The target is a serine hydrolase from Kingella kingae.

Target sequence: MWNDDDLTLLLLHDNNAPEAWVDAWTRGYPLVQRVGVSAMQSVNERLTAVQAAFATIASQNVVAVAHGMGANALLSWHYVESWTMHKRLRAAILLAPQKAACTSNELRVRFQCPTAVCAGCLDDSDWLSQQAPLWQARFFALSDAVNQQRQRDWQWGMQLMQEMVLR

Starting minibinder sequence: SEVRRELRGARSLAEVAVVLAENPFDDEEDFDEFAEQFERLEEEEPGSVELVEGFSEEGLLIAVALARILVEDRELLRLFERQQRR

Backbone model:
Amino acid sequence: MWNDDDLTLLLLHDNNAPEAWVDAWTRGYPLVQRVGVSAMQSVNERLTAVQAAFATIASQNVVAVAHGMGANALLSWHYVESWTMHKRLRAAILLAPQKAACTSNELRVRFQCPTAVCAGCLDDSDWLSQQAPLWQARFFALSDAVNQQRQRDWQWGMQLMQEMVLR
Amino acid sequence: SEVRRELRGARSLAEVAVVLAENPFDDEEDFDEFAEQFERLEEEEPGSVELVEGFSEEGLLIAVALARILVEDRELLRLFERQQRR
């Protein structure tokens, strides 16, 4: 039986992508489950990894943050899982789902929880903005088209925000 | 502003997400003003800001996205904030 009072962050990361955010969120939150996947795994191997993570999590409530191939893994998991497991997923963030690796099943997922889809870089913004509603998700960006030019400038803006927090 | 002061007090990306969820930007003008403050500080003190472990670009983007979800789901925000404090 899952604990109704607990919320676990499920961090699905891509072994071929930067992982500093995984460490940062792990240190910043009490209940974290980390899962690393890669494009070299089969769809079923990535799916099984996510299923194992949900089996390990004792919390009723799960918020999933999934980057790169981790996002594709969460999509595969959602497509095959029961309503009981979908109820555990209270929110999802898909950062840079990999277009070339999406299966037809992954494209047909309909999230039953508030879900954000974010571009990790600008290359796939058009695709993700069109695909997110099909997933019953919203395309969220730190900036719109005007602010996408400012996103390069926003790297040092993020550094500034960190200074404001640390000073 | 209160958002800037509360962000200075945040010690984790989860706290940043809560601050932003409790103090969302009202419109593009608020966001543009915030962006101009970043530009002014970098002009005044070039290279004075360094990324610290925990505030990667992906981490901040995730925190902002989570905040936007939490603004619309007060029950989830309370659960997230309560868990964060444990």

All structures and outcomes described here are model predictions, not experimental results.

## Mutant 1

With L7I, F38A and E45R, predicted binding is greatly weakened relative to the starting design, which remains the template. Binder Phe38, in helix 3, rests against target Trp154, a contact that alanine loses, while binder positions 7 and 45 make no lasting contact before or after. The binder also shifts. Removing the aromatic ring is a plausible cause, although it is not tested alone.

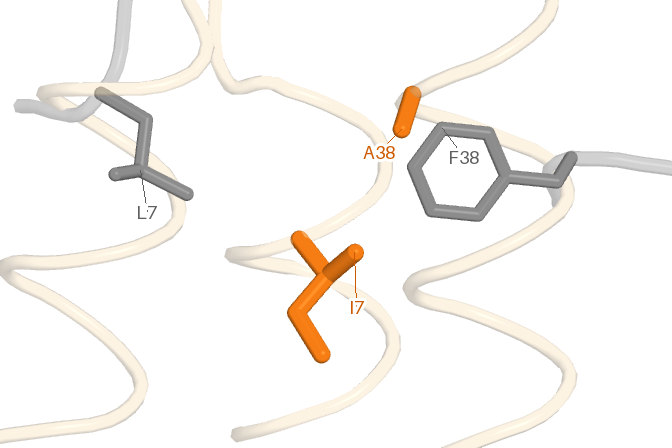
F38A and L7I, with the old binder overlaid on the new pose, old side chains gray and new ones orange; target residues, blue in close-ups, are too distant to appear. Only one of the repeated predictions is pictured each time, with dashes for its possible hydrogen bonds; a bond that most other predictions lack is treated as absent in the text.

## Mutant 2

In the A10R/E75Y mutant, predicted recognition of the target is far poorer than in the template. Binder Ala10 lies in a loop with no stable partner, and Glu75, in helix 5, only grazes target Arg90. The mutant cannot be placed reliably, and these sparse contacts do not explain the loss.

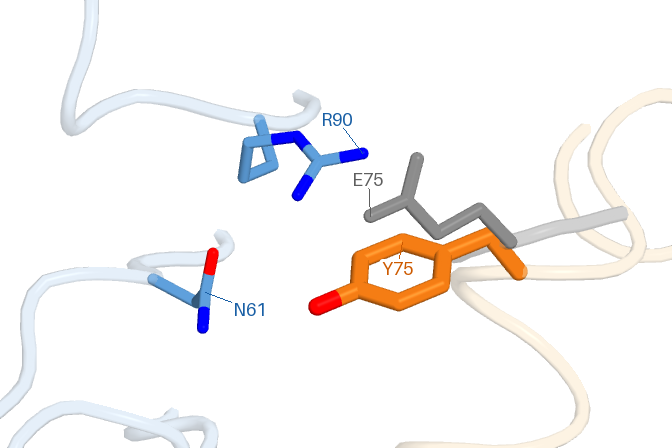
E75Y, with target Asn61 and Arg90.

## Mutant 3

E50D and Q84R yield a gain in predicted affinity, and this mutant becomes the template. Binder Arg84, in helix 5, lies against target Tyr29 as the glutamine does, and loop position 50 remains unengaged. Elsewhere, binder Ala14, Glu42 and Leu60 pick up target Tyr29, Trp154 and Leu160, respectively. This broader packing may underlie the gain, which cannot be assigned to either substitution.

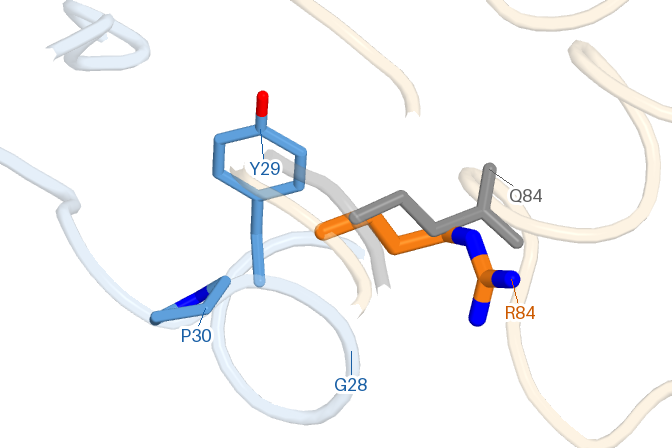
Q84R, with target Gly28, Tyr29 and Pro30.

## Mutant 4

With D27N and E57D, predicted binding is essentially unchanged, and the template is retained. Binder Asp57, in helix 4, preserves both the negative charge and the contact with target Trp156, while binder Asn27 merely brushes target Val165 and Leu166. A shorter acid thus appears tolerable at position 57 in this pose.

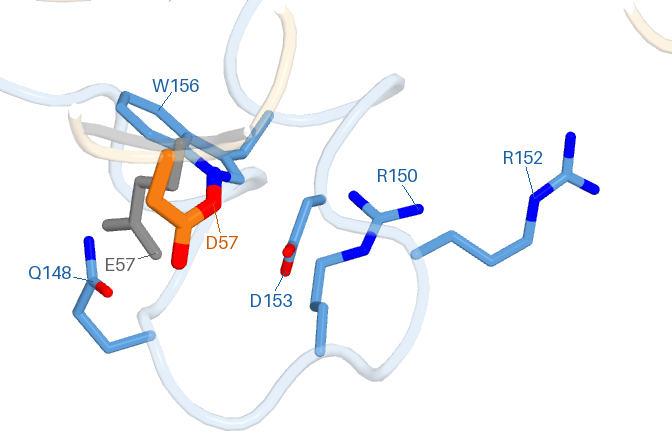
E57D, with target Arg150, Arg152 and Trp156.

## Mutant 5

In the E57F/L61N mutant, modelled recognition is much poorer than in the template. Binder Leu61 nestles against target Leu95, Cys118 and Leu142, which asparagine scarcely reaches. Binder Phe57 leaves target Trp156 for a marginal contact with Gly120, and the pose changes. A polar amide probably suits this hydrophobic patch badly, although the phenylalanine may share responsibility.

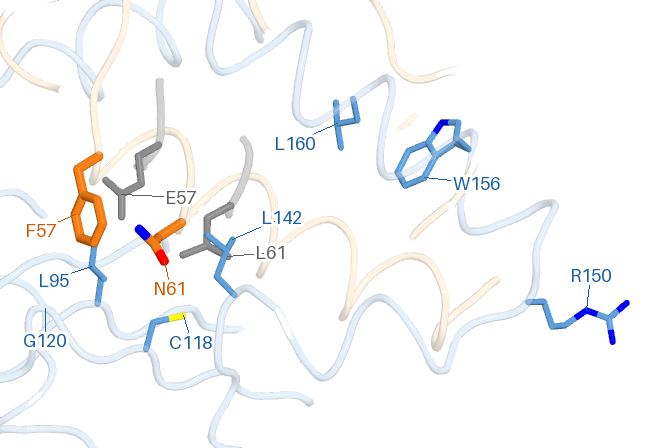
L61N and E57F, with target Leu95, Cys118, Gly120, Leu142 and Trp156.

## Mutant 6

E28L and E42Y leave predicted affinity near parity with the template and are not carried forward. In binder helix 3, Leu28 makes fuller contact with target Leu166, and Tyr42 keeps the glutamate's contact with target Trp154. Gains elsewhere, including a salt bridge from binder Asp73 to target Arg90, may be offset by losses, such as binder Phe38 leaving target Trp154.

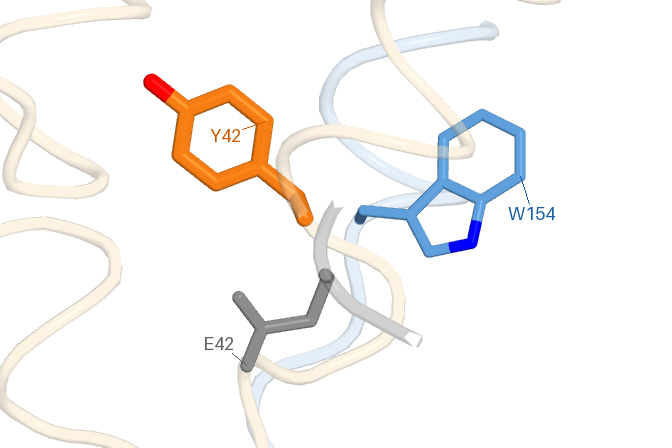
E42Y, with target Trp154 and the old binder overlaid on the new pose.

## Mutant 7

With E57I, A63S and L66Y, predicted binding is severely weakened relative to the template, and no dependable pose emerges. In the template's helix 4, Glu57 meets target Trp156, Ala63 meets target Trp25, and Leu66 lies against target Trp25 and Ile93. Added hydroxyls and a bulky ring may disturb this nonpolar fit, but their effects cannot be separated from losing the acid.

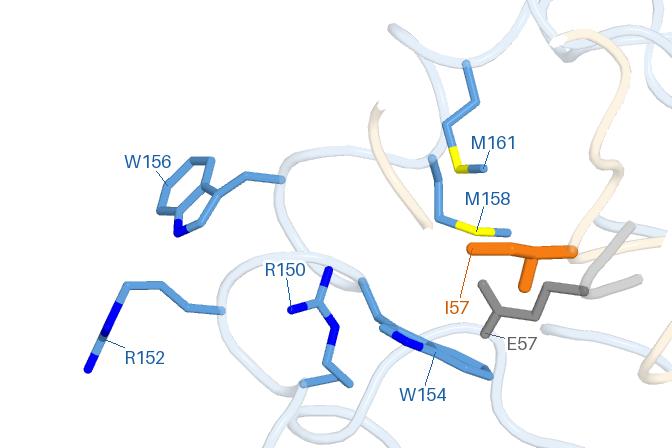
E57I, with target Arg150, Trp154 and Trp156.

## Mutant 8

In the S56K/E75R mutant, recognition is expected to be far poorer than in the template, and the binder's placement is uncertain. Binder Ser56 and Glu75 only skim target Trp21 and Arg90, respectively. Repulsion from target Arg90 is conceivable, but E75Y also accompanies a large loss, so removal of the acid fits both cases better. Neither mutant isolates it.

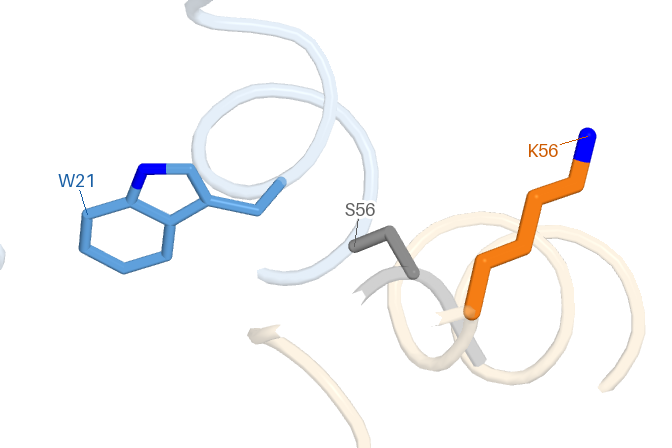
S56K, with target Trp21.

## Mutant 9

L13I and R82K bring a large loss of predicted affinity against the template. Binder Leu13, in helix 2, sits against target Ala24 and Trp25, whereas isoleucine holds neither, and the binder moves. Branching nearer the backbone may spoil this fit. Binder Lys82 forms a salt bridge with target Asp5, which the arginine only grazes, but this does not rescue the mutant.

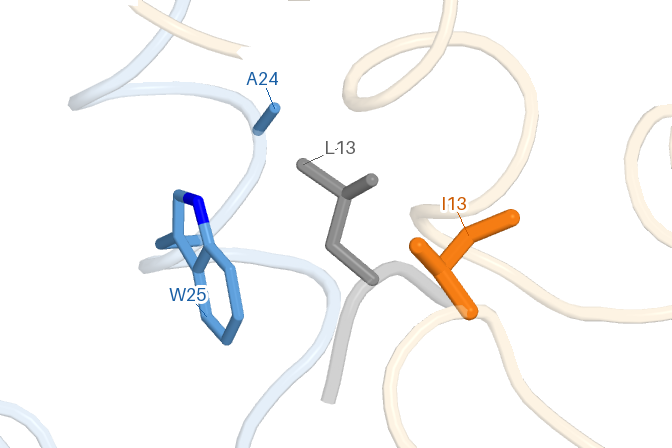
L13I, with target Ala24 and Trp25.

## Mutant 10

With F55Y and I69V, predicted binding is greatly improved, and this mutant becomes the template. Binder Val69, in helix 4, retains target Ala91 and Pro114 and adds Thr115. Binder Tyr55 lightly touches target Glu163, where the phenylalanine has no stable partner.

The binder also settles into a different pose. Its Ser12, Leu13 and Ala14 release target Gly28, Trp25 and Tyr29. In exchange, binder Glu42 forms a salt bridge with target Arg138, binder Gly47 makes a backbone hydrogen bond with target Ala141, and binder Val49 covers target Phe140. The smaller valine may let the binder reseat against this target strand, although either substitution could drive the move.

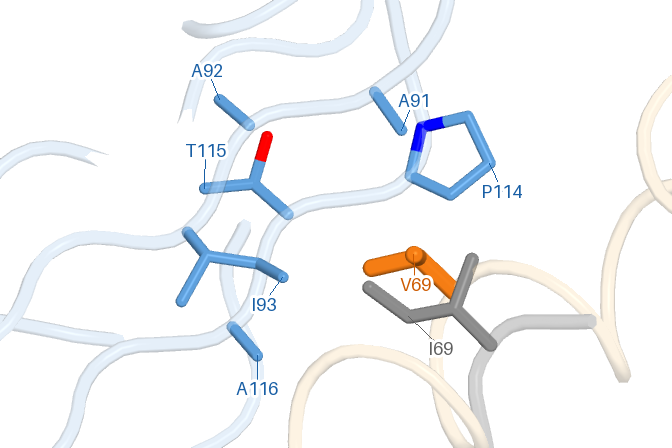
I69V, with target Ala91, Ile93, Pro114 and Thr115.

## Mutant 11

In the E42S/E72L/R84Y mutant, computed recognition is far poorer than in the new template, with no reliable binding mode. Serine cannot reproduce the salt bridge from binder Glu42 to target Arg138. The tolerance of E42Y does not contradict this explanation, since it precedes that bridge. Replacing binder Glu72 and Arg84, which contact target Pro114 and Tyr29, may also contribute.

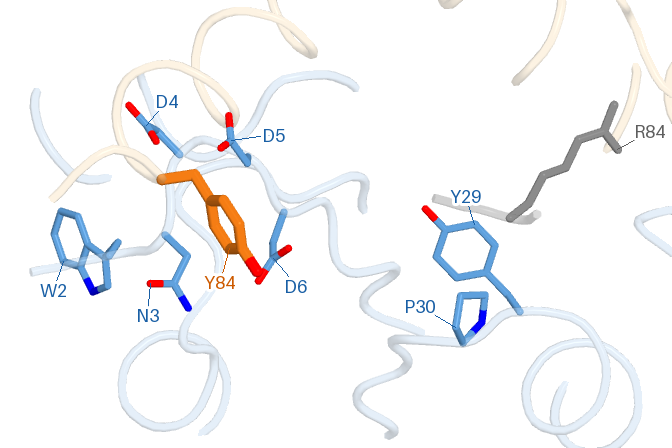
R84Y overlaid on the template's pose, with target Asp5, Tyr29 and Pro30.

## Mutant 12

E22D, E58Q and A63I produce a gain in predicted affinity, and all enter the template. Binder Asp22, in helix 2, turns a glancing contact with target Arg167 into a salt bridge. Binder position 58 trades a faint contact with target Met158 for one with Met164, and binder Ile63 just reaches target Trp25 and Leu166, where alanine is disengaged. The salt bridge is the most evident explanation, though it is not isolated.

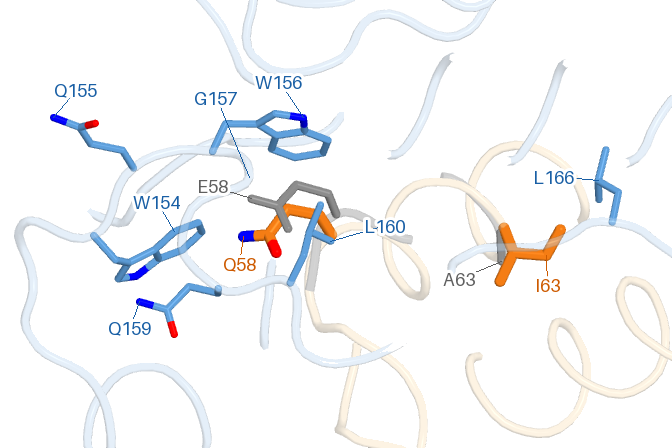
E58Q and A63I, with target Trp154, Trp156, Leu160 and Leu166.

## Mutant 13

With E72N and R82K, predicted binding is sharply weakened relative to the template. Binder Asn72 still meets target Pro114, but position 82 loses its slight contact with target Asp5, and binder Ile62 parts from target Trp21. These modest changes do not readily explain so large a decline.

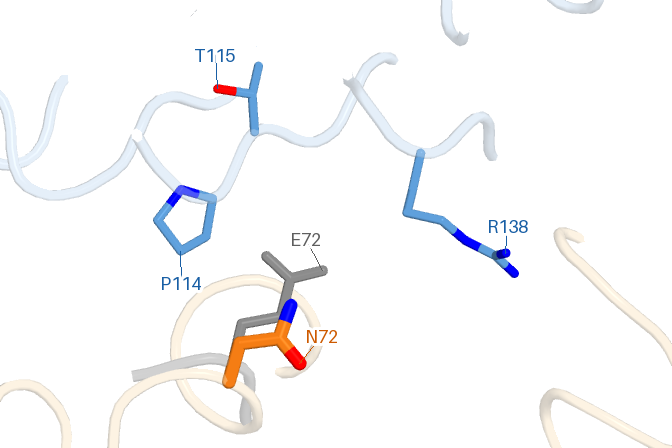
E72N, with target Pro114, Thr115 and Arg138.

## Mutant 14

In the D22L/E57V mutant, predicted recognition falls far below that of the template, and the pose is unresolved. Binder Asp22 pairs with target Arg167, while binder Glu57 pairs with target Arg150 and leans on Leu142. Nonpolar side chains can form neither salt bridge, which probably accounts for the loss.

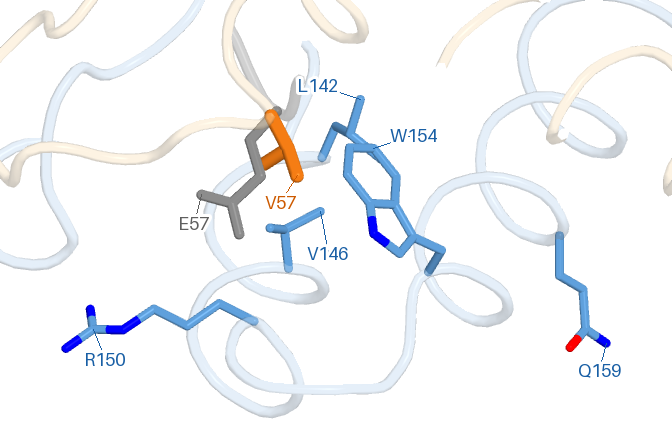
E57V, with target Leu142, Val146 and Arg150.

## Mutant 15

G47V, L76W and Q83R cause a large loss of predicted affinity against the template, leaving no trustworthy pose. Binder Gly47 hydrogen-bonds to the backbone of target Ala141, perhaps in a conformation that valine disfavors. Binder Leu76 fits among target Leu7, Val63 and Arg90, where tryptophan may be too large, and binder Gln83 lies against target Tyr29 and Leu31. Any of the substitutions could be responsible.

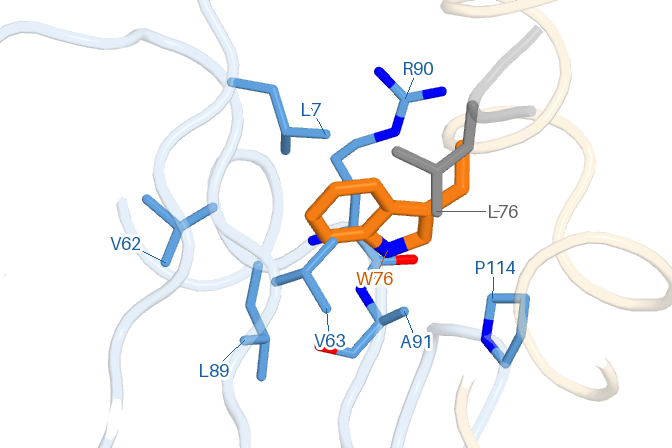
L76W overlaid on the template's pose, with target Leu7, Val63 and Arg90.

## The resulting design

Mutant 12 is the best design overall, with far better predicted binding than the start. It carries E22D, E50D, F55Y, E58Q, A63I, I69V and Q84R.

Final sequence: SEVRRELRGARSLAEVAVVLADNPFDDEEDFDEFAEQFERLEEEEPGSVDLVEGYSEQGLLIIVALARVLVEDRELLRLFERQRRR

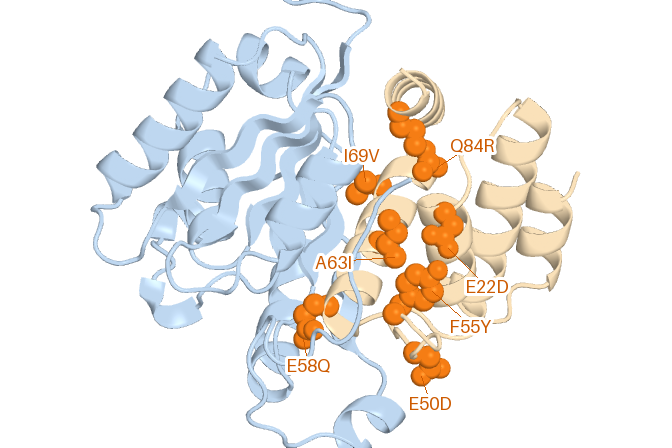
The final complex, with the target pale blue, the binder pale orange and side chains that differ from the start as orange spheres.

The predictions favor a hydrophobic face on binder helix 4: Leu61 against target Cys118 and Leu142, Ile62 and Leu66 against target Trp25, and the compact Ala65 and Val69 against target Ile93. Binder Leu76, Leu79 and Phe80 extend this surface around target Leu7, while binder Gln83 and Arg84 cover target Tyr29. Along the target's Ala141 to Ser143 segment, the preferred pose uses backbone hydrogen bonds from binder Gly47 and Val49, supported by a hydrogen bond from Asp50.

Around this core, the predictions favor acids at binder positions 22, 42, 57 and 73, facing target Arg167, Arg138, Arg150 and Arg90, respectively. They disfavor removing the acids at binder positions 22, 42, 57, 72 and 75, making position 61 polar, placing large aromatics at 66 or 76, and replacing Gly47 or Arg82. Because every mutant combines substitutions, each of these cautions remains an inference about the individual position.